Nanobody variants against gluconate 2-dehydrogenase subunit 3

The site on gluconate 2-dehydrogenase subunit 3 from Alteromonadaceae posed a problem of mixed chemistry. Its helices and loops placed aromatic and aliphatic side chains among charged and polar groups, so a binder had to cover nonpolar surface without stranding polar atoms away from water. All structures and outcomes described here were computed rather than measured, and may not reflect real binding.

Target sequence: MYRYLLSCLLFISTLTIAQTDAPADQVVTVAGKSFLKSNFEQPAKKDEQDEENNQLRQDIFYFSQVNAFVLRTLVEDYAEHNQITPKPEHVEGFKQAYASAGLSEEKLASLANFNALRFATDKHMYEQLGGRVVFDQGHPKMPIEAYSKLLMTYKQSGRLVFHEQKYESLFWKSLERPDALEIPPQDVKYDSPWWMSVAR

Starting nanobody (VHH) sequence: EVQLVESGGGLVQPGGSLRLSCAASGFSLHLFPMHWVRQAPGKGLEWIGRISIFGIIDYAPSLKSLVTISRDNSKNTLYLQMNSLRAEDTATYYCVRGPLTPFSSRPPHWGQGTTVTVSS

Predicted starting complex, target first:
């Protein structure tokens, strides 16, 4: 009894200390990797005479960068922990499907590798965690409830920490998807990525 | 070079209709989700709707009965049809190429915008 209480107290004290010492320039930390305020990419200038519009575009772009960092880092950490790698044929199929996307060869390769990894990771996450699967653009069988369960586990274990409340609030709201088209369980199949069937 | 060029704006009377066009160059339009967004003078950005890479269209609930988004892949052009226009629809309208998924950190690509003024 007392040994468990001492272990719980030490754990609680460690969590309290970590939360109070967050650096001022950190935005979010996932699996020990941090996104910093200095990491924000700025949008290209469109019109110097339209500063209000440029500021609004920046705000949207900043949230999207935080959101992408959290989700991408989660996928990569989960895949590493579960020894998941992308299938080469899925990578090559994506490059073929997206040949006219206006991307450099390097950017196309990066996008292809990540999307193939995410497909394999989604399959594994759904098999392990189940739940709602929704249609989303570029993610037509998104196992959104599996993502939410996994992200909550990361939060509760201290592996997901938002250092700015506004980004955390927006992030969790972005996962609710109450009006998303739900894929019936019998139609949820991870046999092949959607881009493998696109006309070439 | 990726470019988005909106057109079709102008002065229109209340109750009128207008079709906006967005010509894309440097990429194939159907490979990315495409959005229409507007900004009224002195106000924030308002999302109008999106067409997915699969052709599925979503609208802001408040605008759902007033607008129609369509795409012509042979012309590499996105459209916004607006009906029953009101003074509050006065805004600059933007065509936006979104990231393929929320997992992408690529910036959205914005057009220059086209201005719609609804006035009697």
């Amino acid at each position: 009894m007392y040994r468990y209480l001492l272990s719980c107290l030490l754990f609680i004290s460690t969590l309290t200390i970590a939360q109070t010492d967050a650096p001022a320039d950190q935005v979010v930390t996932v699996a020990g990797k941090s996104f910093l305020k200095s990491n924000f990419e700025q949008p290209a200038k469109k019109d110097e005479q339209d500063e209000e519009n440029n500021q609004l575009r920046q705000d949207i772009f900043y949230f999207s960068q935080v959101n992408a960092f959290v989700l991408r880092t989660l996928v990569e950490d989960y895949a590493e922990h579960n020894q998941i790698t992308p299938k080469p044929e899925h990578v090559e199929g994506f490059k073929q499907a997206y040949a006219s996307a206006g991307l450099s060869e390097e950017k196309l390769a990066s996008l292809a590798n990540f999307n193939a990894l995410r497909f394999a990771t989604d399959k594994h996450m759904y098999e392990q965690l189940g739940g709602r699967v929704v249609f989303d653009q570029g993610h037509p069988k998104m196992p959104i409830e599996a993502y939410s369960k996994l992200l909550m586990t990361y939060k509760q274990s201290g592996r997901l920490v938002f250092h700015e409340q506004k980004y955390e609030s927006l992030f969790w709201k972005s996962l609710e998807r109450p009006d998303a088209l739900e894929i019936p369980p019998q139609d949820v199949k991870y046999d092949s990525p959607w881009w493998m069937s696109v006309a070439r | 070079e990726v470019q988005l060029v909106e057109s079709g704006g102008g002065l229109v009377q209340p109750g009128g209709s207008l079709r906006l066009s967005c010509a894309a160059s440097g990429f194939s339009l159907h490979l990315f989700p495409m959005h229409w967004v507007r900004q009224a003078p002195g106000k924030g950005l308002e999302w109008i709707g999106r067409i997915s890479i699969f052709g599925i269209i979503d609208y802001a609930p408040s605008l759902k009965s007033l607008v129609t988004i369509s795409r012509d892949n042979s012309k590499n052009t996105l459209y916004l049809q607006m009906n029953s226009l009101r003074a509050e629809d006065t805004a600059t309208y933007y065509c936006v190429r979104g990231p393929l998924t929320p997992f992408s950190s690529r910036p959205p690509h914005w057009g220059q915008g086209t201005t719609v003024t609804v006035s009697s």

Residues were numbered sequentially along each chain, without an antibody numbering scheme. Every substitution was in the binder, and each trial was built on and compared with the best variant so far, called the working design.

Trial 1. In the presence of L31->I in CDR1, predicted binding appeared diminished. Leucine had rested against target Y98, S100 and A101, with its backbone hydrogen-bonded to Y98. Isoleucine kept all of this except the S100 contact, and binder R97 gained a hydrogen bond to the backbone of target A101. A side chain that branched closer to the backbone may have fitted this surface less well, and leucine was retained.

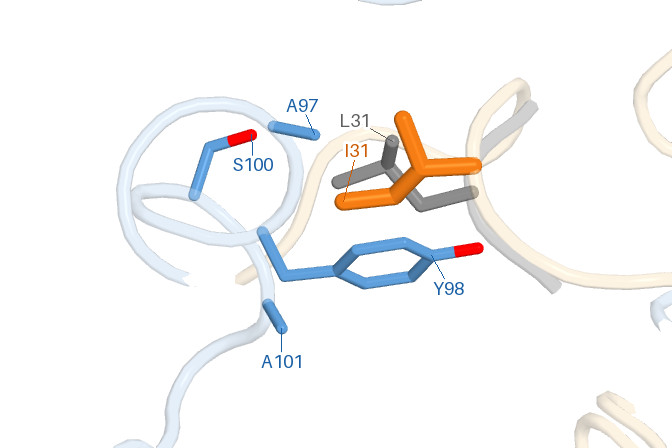
L31->I beside target A97, Y98, S100 and A101, with the old side chain in gray, the new one in orange and target residues in blue. Dashes in these pictures mark polar contacts in a single prediction; the text counts only contacts that most of the models share.

Trial 2. Introducing I53->F in CDR2 was predicted to lower binding sharply. Isoleucine had lain against target W194, whereas the phenylalanine variant could not be placed on the target with confidence. The ring may have been too large for the space, but there were no reliable contacts to confirm this. The substitution was dropped.

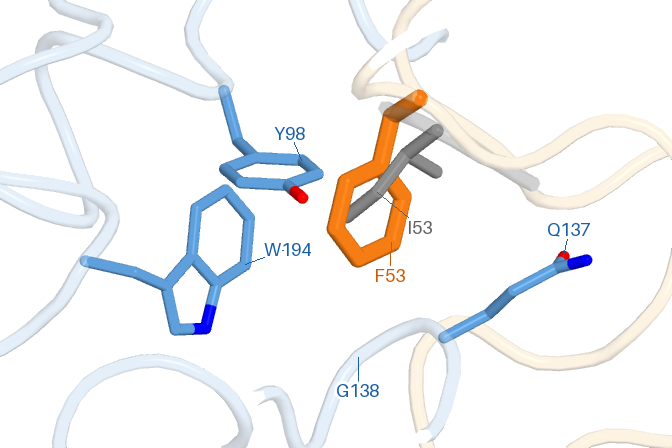
I53->F with target Y98, Q137, G138 and W194.

Trial 3. When the binder underwent P107->E in CDR3, its complex was expected to form much more readily. Proline had contacted only target F61. Glutamate preserved that contact, reached target P43 and hydrogen-bonded to the backbone of target A44. Its methylene groups probably took over the nonpolar role of proline while its polar end secured a further target loop. This variant became the working design.

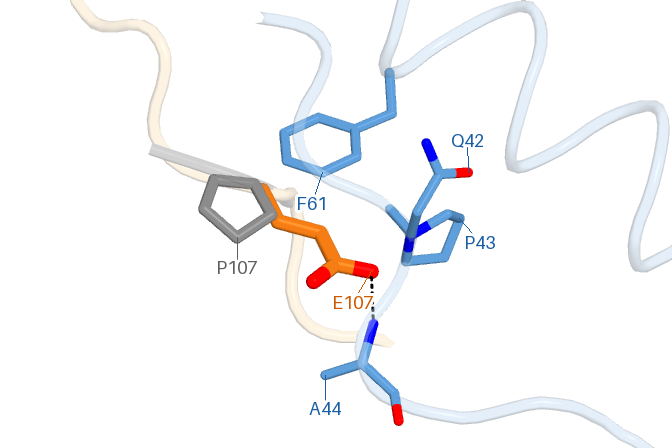
P107->E with target Q42, P43, A44 and F61.

Trial 4. With I53->Y in place, the target was engaged far less well in the model than by the working design. Tyrosine still met target W194, but the hydrogen bonds from binder L31 to target Y98 and from binder Y94 to target N53 disappeared, as did the contact of binder L100 with target F94. Accommodating the ring may have shifted the binder at the expense of other contacts. Isoleucine stayed.

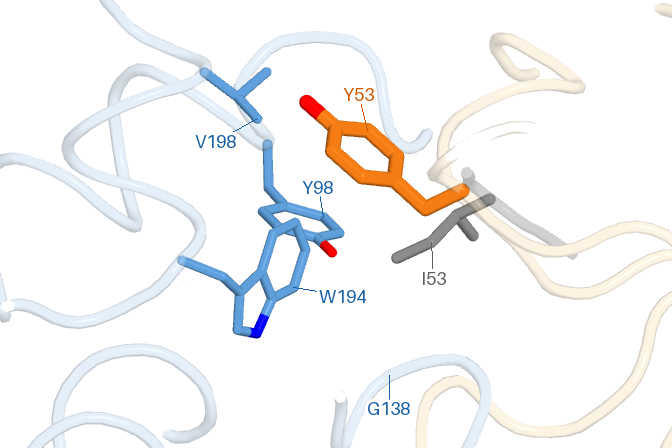
I53->Y with target Y98, G138, W194 and V198.

Trial 5. When the binder carried S28->D + S104->R, its computed affinity fell steeply. In CDR1, aspartate maintained the hydrogen bonds that serine had made with target S100 and added packing there. In CDR3, serine had only grazed target S64 and A68, and arginine made similarly light contacts with a group that included target R72 and K107. Binder L100 and T101 also lost touch with target G138. Repulsion among positive charges was a plausible cause, although neither substitution was tested alone. Both were discarded.

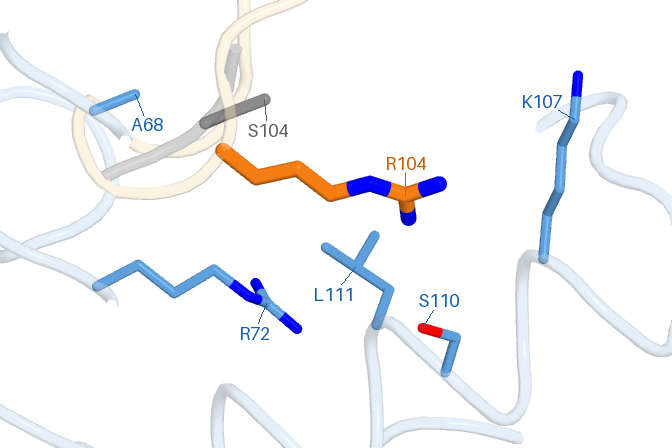
S104->R with target A68, R72, K107, S110 and L111.

Trial 6. Once I53->L + F103->I was made, binding was predicted to be much poorer. Binder I53 had contacted target W194, while F103 in CDR3 had occupied a pocket lined by target L71, R72, V75, F114, R118, H139, M142 and Y147. The variant gave no dependable arrangement of the complex. Isoleucine may have underfilled that pocket, but the altered shape at binder position 53 could also have contributed. Neither change was kept.

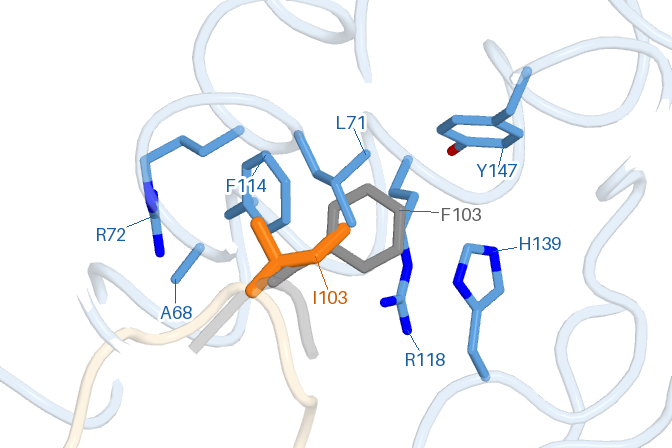
F103->I with target L71, R72, F114, R118, H139 and Y147.

Trial 7. In the presence of R97->L + R106->D, both in CDR3, modelled binding appeared enhanced. Binder R106 had held a positive charge close to target K107, and aspartate replaced that pairing with a salt bridge. Binder R97 had only brushed target A101, and leucine made no consistent contact. CDR1 contacts also shifted, with binder F32 gaining target Y98 and binder F27 easing away from target A101. The charge reversal offered the clearest explanation, though its share could not be separated from that of the leucine. Both substitutions entered the working design.

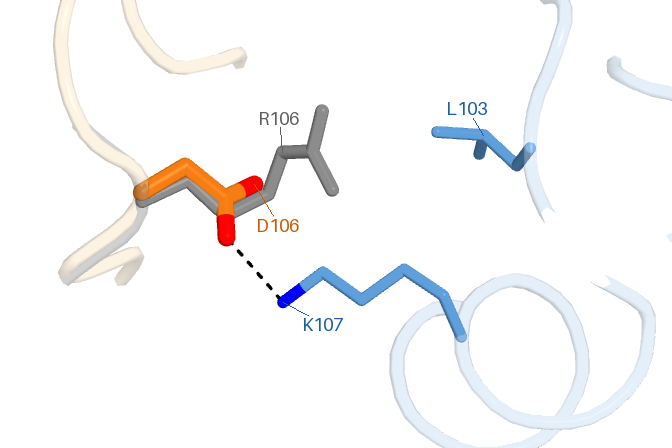
R106->D with target L103 and K107.

Trial 8. Introducing E107->W was expected to lower binding greatly. Tryptophan lay against target I60 and F61, but gave up the glutamate's contact with target P43 and its hydrogen bond to the A44 backbone. Binder S105 also parted from target Q65. A larger nonpolar surface apparently could not make up for the lost hold on the target loop, so glutamate remained.

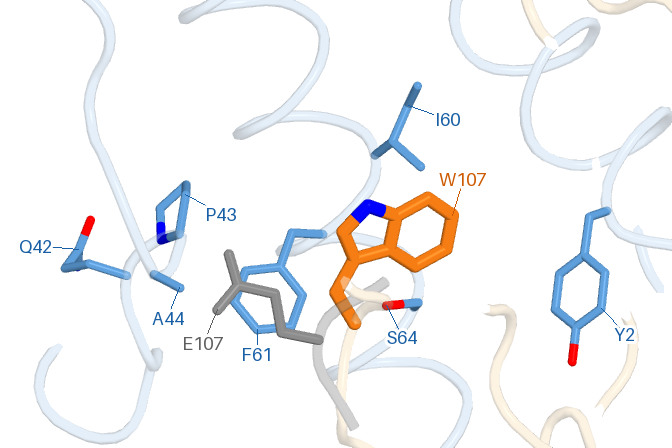
E107->W with target P43, A44, I60 and F61.

Trial 9. When the binder underwent F32->L + I53->Y, the complex was predicted to form far less readily. F32 in CDR1 had spanned target Y98, A101 and L103, whereas the smaller leucine scarcely reached Y98. Tyrosine in CDR2 stayed on target W194 but exchanged G138 for V198. Binder H35 gained a hydrogen bond to target Q137, while binder S28 and Q39 lost bonds to target S100 and N53, respectively. Because I53->Y had already fared badly alone, the cost of F32->L remained uncertain. The pair was set aside.

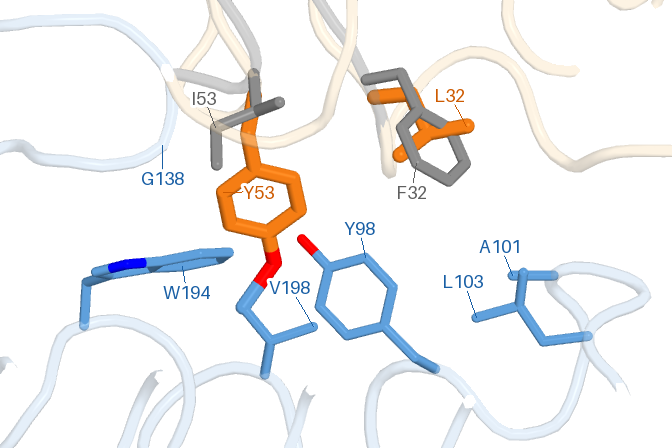
F32->L + I53->Y with target Y98, A101, L103, G138, W194 and V198.

Trial 10. With L31->V in place, modelled engagement of the target was worse than for the working design. Valine reproduced the leucine's packing against target Y98 and A101 and its backbone hydrogen bond to Y98, and binder Y94 regained its bond to target N53. The contacts therefore did not explain the decline, although valine shared its beta-branched shape with the isoleucine of trial 1. Leucine was again retained.

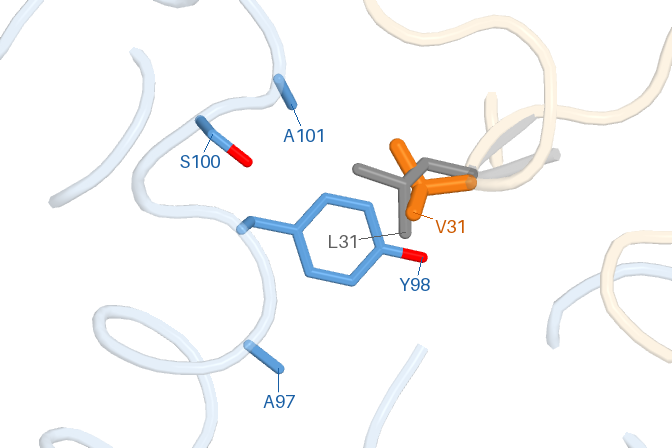
L31->V with target A97, Y98, S100 and A101.

Trial 11. When the binder carried F54->I in CDR2, its predicted affinity fell. Phenylalanine had bridged target F135, P140 and W194, but isoleucine reached only F135. Contacts of binder F32 with target Y98 and binder L100 with target G138 were lost too. A broad aromatic face seemed better suited to this cluster of rings, and phenylalanine stayed.

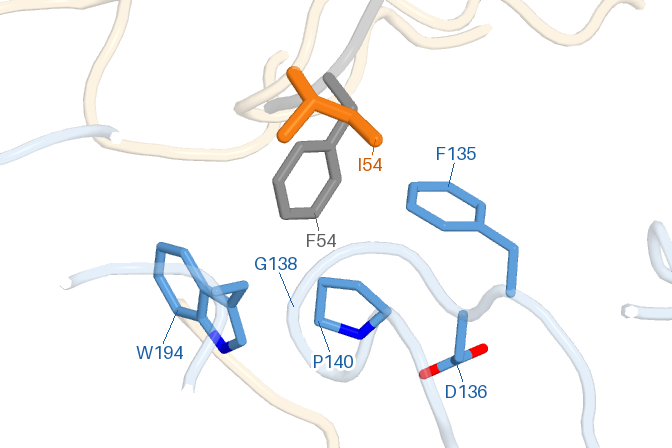
F54->I with target F135, D136, G138, P140 and W194.

Trial 12. Once P33->A was made in CDR1, binding was expected to be much poorer. Alanine touched target Q137 as proline had, but binder S28 lost its hydrogen bond to the backbone of target S100, and binder L100 left target G138. Since proline restricts backbone motion, it may have mattered mainly by holding CDR1 in shape. The working design was unchanged.

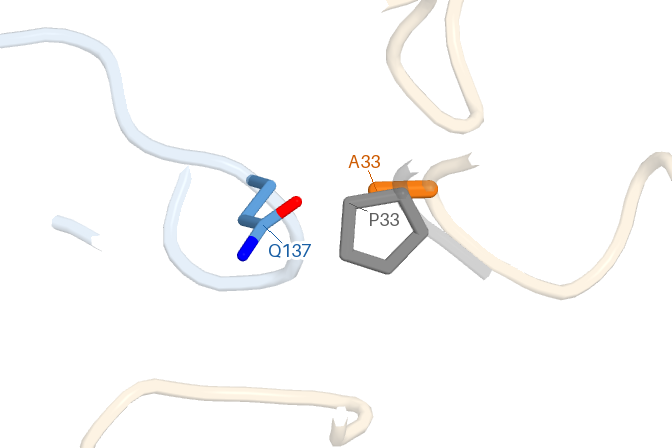
P33->A with target Q137.

Trial 13. In the presence of S104->D, computed binding appeared enhanced. Serine had made only glancing contact with target S64 and A68, whereas aspartate formed a salt bridge with R72 on a target helix. A preference for negative charge here would fit both this result and the poor showing of the arginine-containing pair in trial 5. The substitution was carried forward.

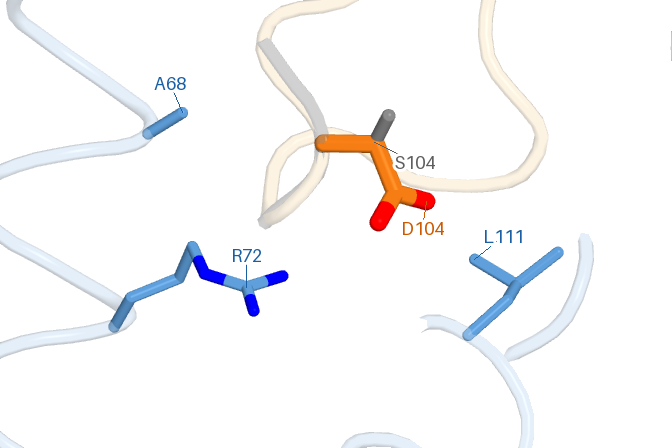
S104->D with target A68, R72 and L111.

Trial 14. Introducing S105->P in CDR3 was predicted to leave binding about the same. Serine had leaned on target Q65, and proline leaned on nearby A68 instead. One small contact seemed to have been traded for another of similar value, and the working design kept serine.

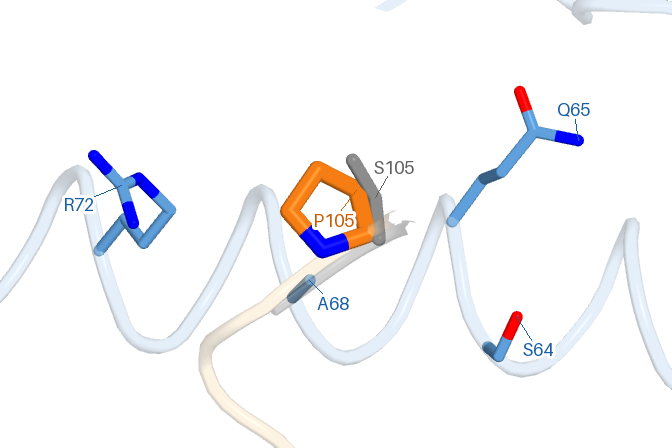
S105->P with target S64, Q65, A68 and R72.

Trial 15. When the binder underwent F27->L + T101->V, the complex was expected to form far less readily. Both residues at position 27 in CDR1 only skimmed target A101. In CDR3, threonine had hydrogen-bonded to target R118 and touched G138, while valine, lacking a hydroxyl, lay against target F94 and N115 instead. Binder D104 gained a salt bridge with target K107, but binder F32 lost target Y98 and L103, and binder S28 lost its bond to the target S100 backbone. The missing hydroxyl, a disturbed CDR1 or both could have been responsible. Neither substitution was adopted.

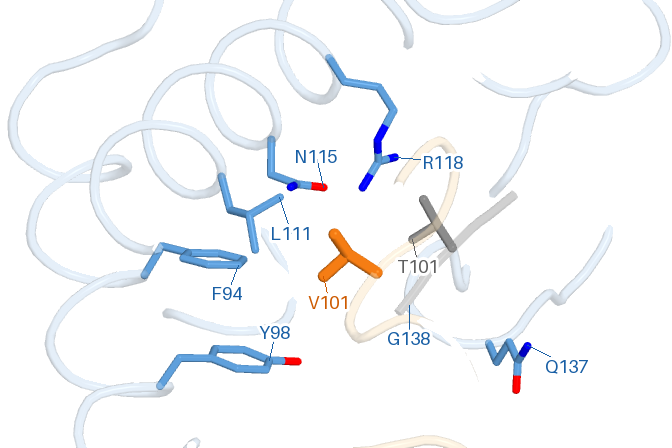
T101->V with target F94, Y98, N115, R118 and G138.

The best design overall came from trial 13. It carried R97->L + S104->D + R106->D + P107->E, had a confidently modelled interface and was predicted to bind far better than the starting nanobody.

Final sequence: EVQLVESGGGLVQPGGSLRLSCAASGFSLHLFPMHWVRQAPGKGLEWIGRISIFGIIDYAPSLKSLVTISRDNSKNTLYLQMNSLRAEDTATYYCVLGPLTPFDSDEPHWGQGTTVTVSS

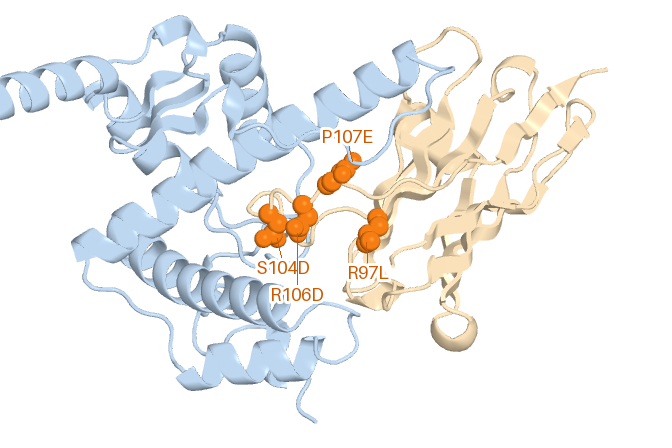
The whole final complex, with the target in pale blue, the binder in pale orange and the side chains that differ from the start as orange spheres.

The predictions favored a binder with a closely fitted nonpolar core and an acidic stretch in CDR3. In the core, binder F103 filled the pocket around target L71, F114 and Y147, while binder I53 and F54 covered the patch around target W194. Binder L31, F32 and L100 gathered around target Y98, and binder T101 offered a hydroxyl to target R118, although F32, T101 and F103 were changed only in pairs and L100 was never varied. In the acidic stretch, the predictions favored aspartate at 104 facing target R72, glutamate at 107 reaching the backbone of target A44 and, on paired evidence, aspartate at 106 facing target K107. Binder position 105 accepted serine or proline. The changes predicted to be worth avoiding in the binder were aromatic rings at 53, beta-branched residues at 31, loss of the ring at 54 or the proline at 33, tryptophan at 107 and, probably, positive charge at 104 or 106.